User: A phenylalanine sits on a strand of U6 snRNA-associated Sm-like protein LSm6, in the site this antibody Fv is modelled against. How do the two meet?

Target: MSSPEPQGEPQPVSGSPSEFLRNIVGKRVKVRIGSGVDYTGLLTCLDGYMNVALEQAEEWAGEVKTAAYGDCFLRGNNVLYISALEDL

Starting Fv: VH: EVQLVESGGGLVQPGGSLRLSCAASGFDLEYVQMHWVRQAPGKGLEWVARIFTKIGDTRYADSVKGRFTISADTSKNTAYLQMNSLRAEDTAVYYCARRPVLDDDPDDQGFYWGQGTLVTVSS VL: DIQMTQSPSSLSASVGDRVTITCRASQDLNPISSGMMAWYQQKPGKAPKLLIYWISTLESGVPSRFSGSGSGTDFTLTISSLQPEDFATYYCQQVFNGLRTFGQGTKVEIK

Advisor: That residue, target F73, lies against light-chain W54 and shares a backbone hydrogen bond with light-chain I32. Heavy-chain V101 and D103 bond similarly to target L46. All structures here are predictions, and every outcome is computed from them rather than measured. Numbering is sequential along each chain, and residues without a chain name are the target's.

User: What does heavy-chain R50->K/F52->Y/P100->A do?

Advisor: It ranks worse than the start. The arginine pairs with E55, the phenylalanine covers V25, G26 and T44, and the proline grazes C45. The mutant cannot be placed reliably, so no single swap can be blamed.

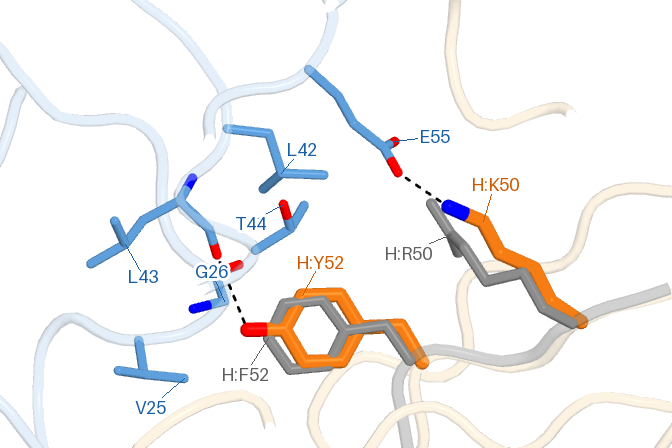
Heavy-chain R50->K/F52->Y near target V25, T44 and E55, with old side chains gray, new ones orange and target residues blue. The close-ups each come from a single predicted structure, whose polar contacts are dashed; the discussion ignores those that don't recur across predictions.

User: And heavy-chain R50->Y/L102->I with light-chain S56->K?

Advisor: The predicted effect is negative, and the pose is uncertain. Tyrosine cannot keep the E55 salt bridge, and isoleucine may fit less well where leucine nestles among L21, R22, V25 and L46.

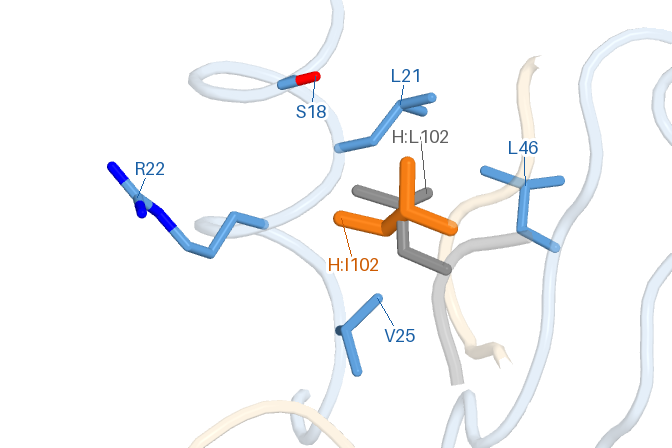
Heavy-chain L102->I near target L21, R22, V25 and L46.

User: What about heavy-chain V101->T with light-chain I32->S/S56->R?

Advisor: This is predicted to be damaging. The valine rests on V25 and T44, and the isoleucine on Y69 and C72. Polar replacements plausibly weaken both patches, though no dependable pose confirms it.

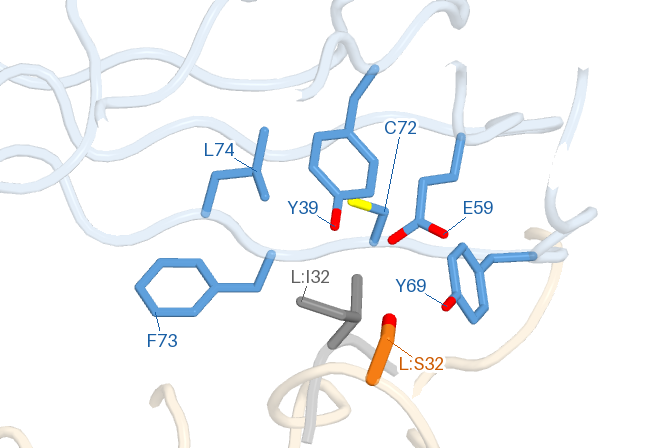
Light-chain I32->S, overlaid on the earlier pose, near target Y69, C72 and F73.

User: How does light-chain V95->S/F96->S fare?

Advisor: It ranks better and becomes the running best. Both old residues only brush D71, whereas both serines hydrogen-bond to it, the second through backbone. Small polar groups probably suit this carboxylate better than hydrophobic ones. Light-chain I32 also gains contact with Y39.

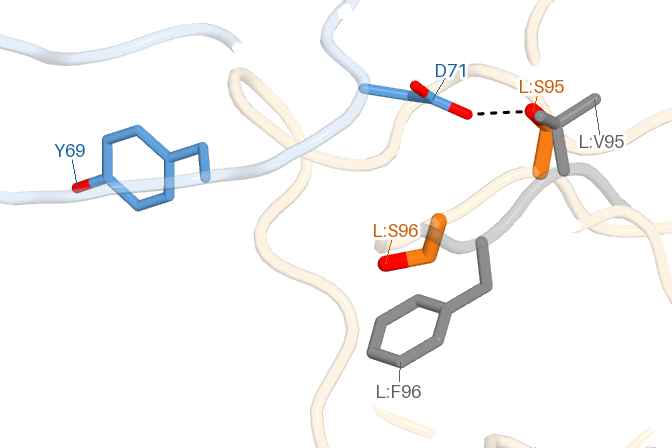
Light-chain V95->S/F96->S near target Y69 and D71.

User: What comes of heavy-chain V101->L/D103->I?

Advisor: The predicted effect is strongly negative, with no trustworthy pose. The original pair bonds to the L46 backbone, and the aspartate lies against D47. Bulkier hydrophobic side chains may disturb that pairing.

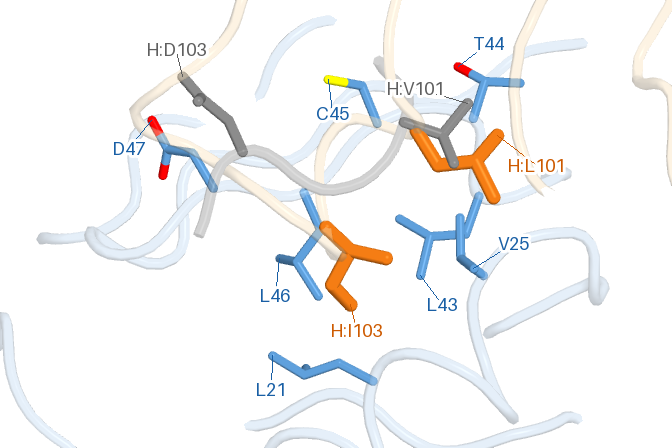
Heavy-chain V101->L/D103->I, overlaid on the earlier pose, near target V25, L46 and D47.

User: And heavy-chain D103->R with light-chain G98->R?

Advisor: This mutant ranks worse, and it docks differently. The heavy-chain position leaves L46 and D47 for Y39, Y69, C72 and L74, while the light-chain arginine pairs with E55. These contacts apparently do not compensate for the old arrangement.

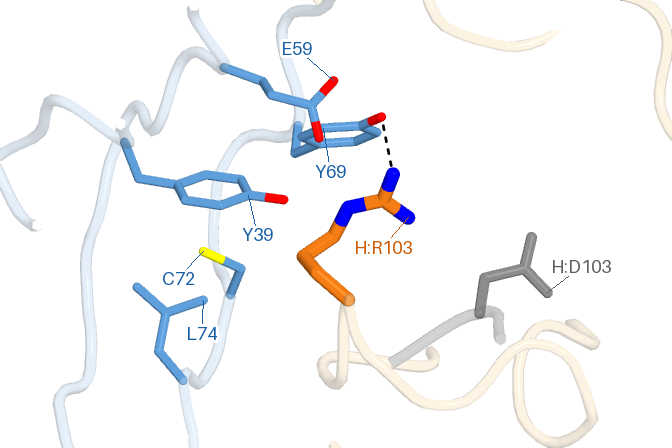
Heavy-chain D103->R near target Y39, Y69 and L74, with the old binder overlaid on the new pose.

User: What about heavy-chain Y31->L/Q33->L with light-chain M36->L?

Advisor: The set is predicted to be advantageous and is carried forward. Light-chain L36 trades A53 for F73 while keeping D71 and C72, and leucine may suit that aromatic ring. Heavy-chain L31 keeps R22 but loses V25, and heavy-chain L33 only skims T44. No swap earns the credit alone.

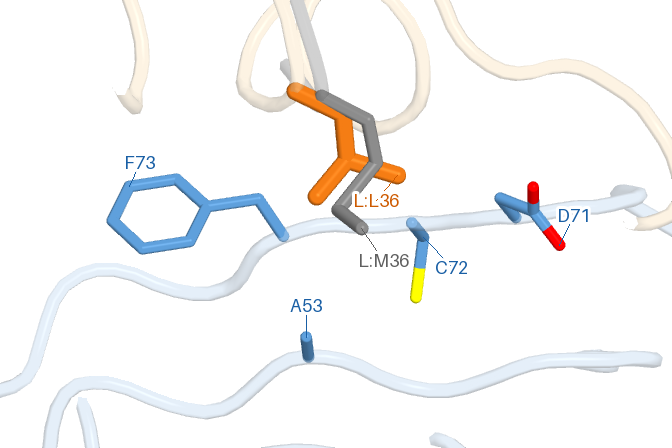
Light-chain M36->L near target A53, D71, C72 and F73.

User: How about heavy-chain R99->S/L102->R with light-chain S95->D?

Advisor: It ranks far worse, and its placement is unresolved. Arginine brings charge where leucine meets hydrophobic L21 and L46. Aspartate replaces a hydrogen-bond partner of D71 with a like charge. Either could be costly.

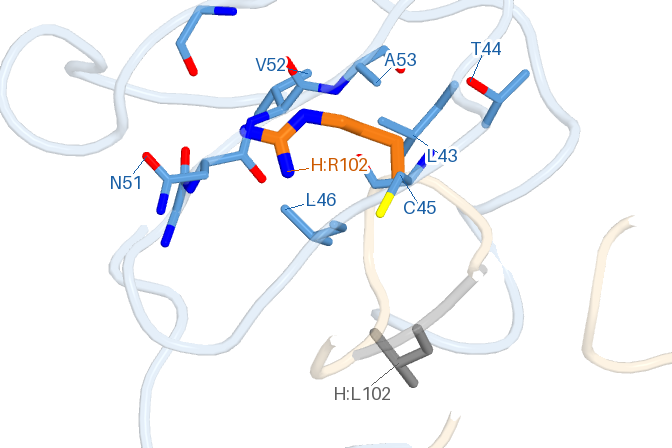
Heavy-chain L102->R, overlaid on the earlier pose, near target L43, C45 and L46.

User: What does heavy-chain F52->I/R99->Q with light-chain I32->L do?

Advisor: The predicted effect is positive, making this the running best. Heavy-chain Q99 hydrogen-bonds to the T44 backbone, where arginine merely grazed C45. Heavy-chain I52 keeps G26 and exchanges T44 for hydrophobic L42. Light-chain L32 exchanges L74 for Y69 and retains the F73 backbone bond. Together these seem to outweigh the bonds heavy-chain K54 loses to N23 and V25.

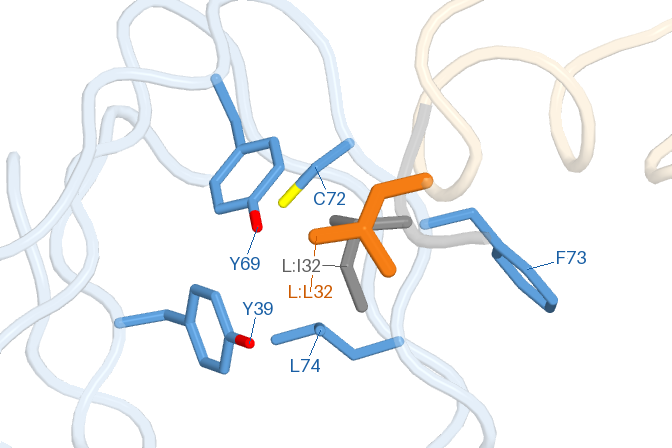
Light-chain I32->L near target Y39, Y69, C72 and F73.

User: And heavy-chain I55->T/G110->F?

Advisor: It is predicted to be tolerated, ranking about level, so the running best stays. Threonine loosens the isoleucine's hold on G26, K27 and L42, while phenylalanine adds contact with C45. Loss and gain may cancel.

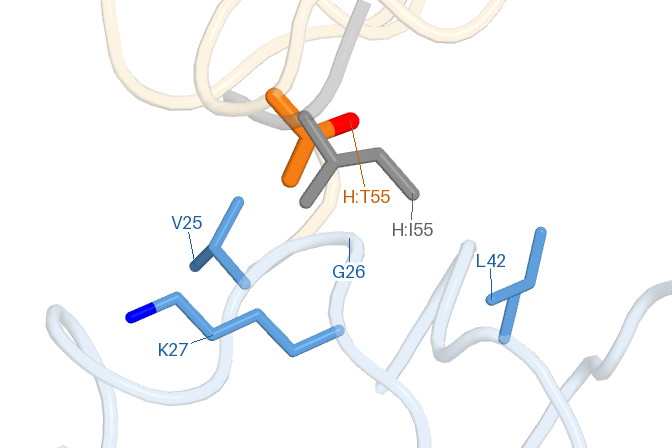
Heavy-chain I55->T near target G26, K27 and L42.

User: What about heavy-chain V101->L with light-chain S34->A/G35->E?

Advisor: The predicted effect is neutral, and the swaps are not kept. Leucine preserves the L46 backbone bond, alanine stays off the target, and glutamate meets F73 and pairs with R75. Since leucine fits here, heavy-chain D103->I looks the likelier culprit in the earlier pair.

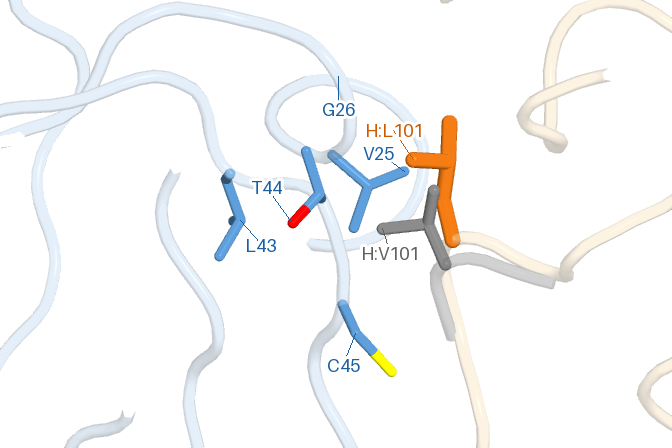
Heavy-chain V101->L near target V25, G26 and T44.

User: How does heavy-chain L31->I with light-chain L32->I fare?

Advisor: It ranks worse. The light-chain position keeps the same contacts, but heavy-chain I31 loses R22 and scarcely reaches V25. That suggests branching close to the backbone fits poorly there.

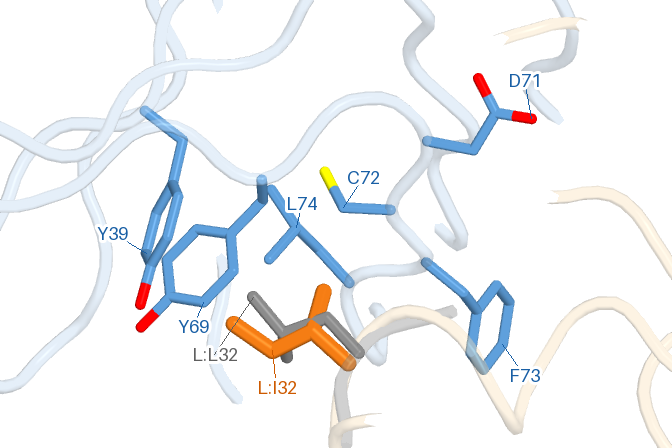
Light-chain L32->I near target Y39, Y69, C72 and F73.

User: And heavy-chain D104->I with light-chain N97->S?

Advisor: This is predicted to be severely damaging. The light-chain position loses its backbone bond to D71, and heavy-chain K54 loses R22 and K27. The aspartate only borders D47 and G48, so its direct contacts do little to explain so large a drop.

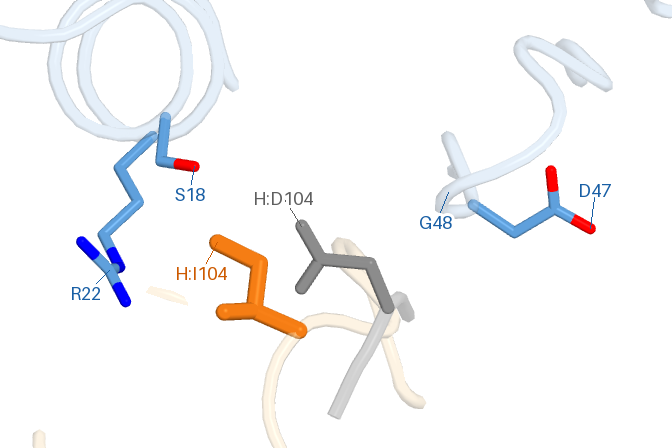
Heavy-chain D104->I near target S18, D47 and G48.

User: What comes of heavy-chain L31->R/K54->L/D104->T?

Advisor: It ranks far worse, without a credible pose. Arginine would sit beside positively charged R22, and leucine lacks the lysine's amine for bonding to that residue's backbone. Losing the aspartate may matter too.

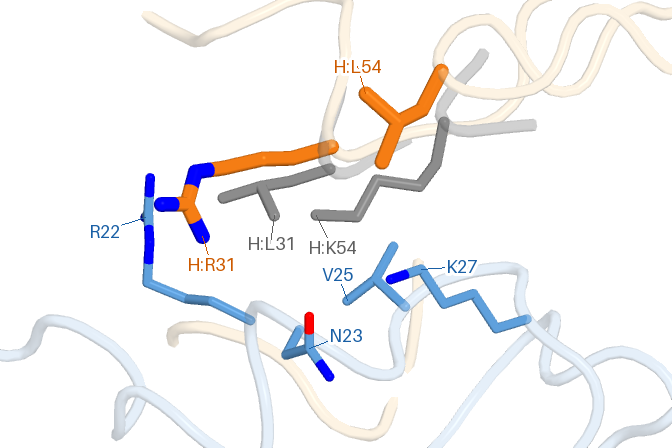
Heavy-chain L31->R/K54->L, overlaid on the earlier pose, near target R22, N23, V25 and K27.

User: What about heavy-chain L33->Y with light-chain G35->Y?

Advisor: The predicted effect is strongly negative. The heavy-chain tyrosine keeps T44 and bonds to the L43 backbone, and the light-chain one settles on F73. However, heavy-chain I52 and I55 lose L42, and heavy-chain D57 approaches the like-charged E55. The rings may crowd the neighbouring loop out of position.

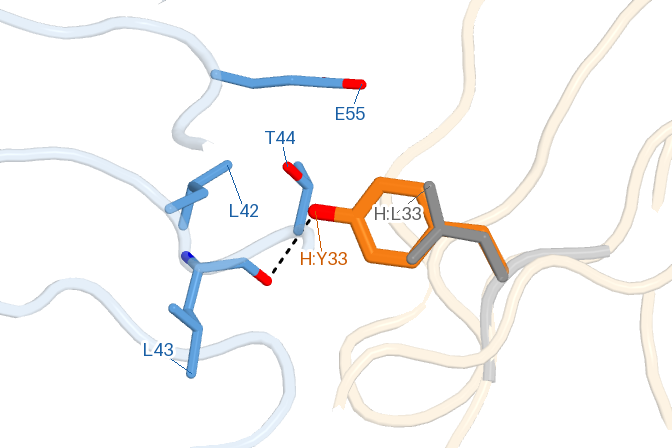
Heavy-chain L33->Y near target L42, L43, T44 and E55.

User: Which design ranks best overall?

Advisor: The one combining heavy-chain Y31->L/Q33->L/F52->I/R99->Q with light-chain I32->L/M36->L/V95->S/F96->S. It ranks far better than the start, with a confidently predicted interface.

Final Fv: VH: EVQLVESGGGLVQPGGSLRLSCAASGFDLELVLMHWVRQAPGKGLEWVARIITKIGDTRYADSVKGRFTISADTSKNTAYLQMNSLRAEDTAVYYCARQPVLDDDPDDQGFYWGQGTLVTVSS VL: DIQMTQSPSSLSASVGDRVTITCRASQDLNPLSSGLMAWYQQKPGKAPKLLIYWISTLESGVPSRFSGSGSGTDFTLTISSLQPEDFATYYCQQSSNGLRTFGQGTKVEIK

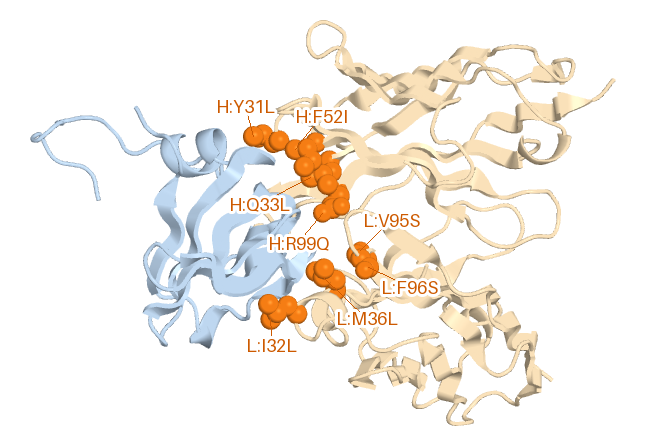
The final complex, with the target pale blue, the binder pale orange and changed side chains as orange spheres.

User: So what does this target want from a binder?

Advisor: The predictions favor two backbone anchors: heavy-chain V101 and D103 on target L46, and light-chain L32 on target F73. Around them they favor aliphatic side chains, with heavy-chain L31 and L102 near V25, heavy-chain I52 and I55 over L42, and light-chain L36 on F73. Polar spots call for matching partners: heavy-chain R50 for E55, heavy-chain K54 and Q99 for the backbones of R22 and T44, and small light-chain S95 and S96 beside D71.

Because the swaps come in groups, single-position preferences remain inferences. The predictions argue against charge at heavy-chain 102, like charges facing R22 or D71, isoleucine in place of heavy-chain D103 or D104, and paired bulky rings at heavy-chain 33 and light-chain 35.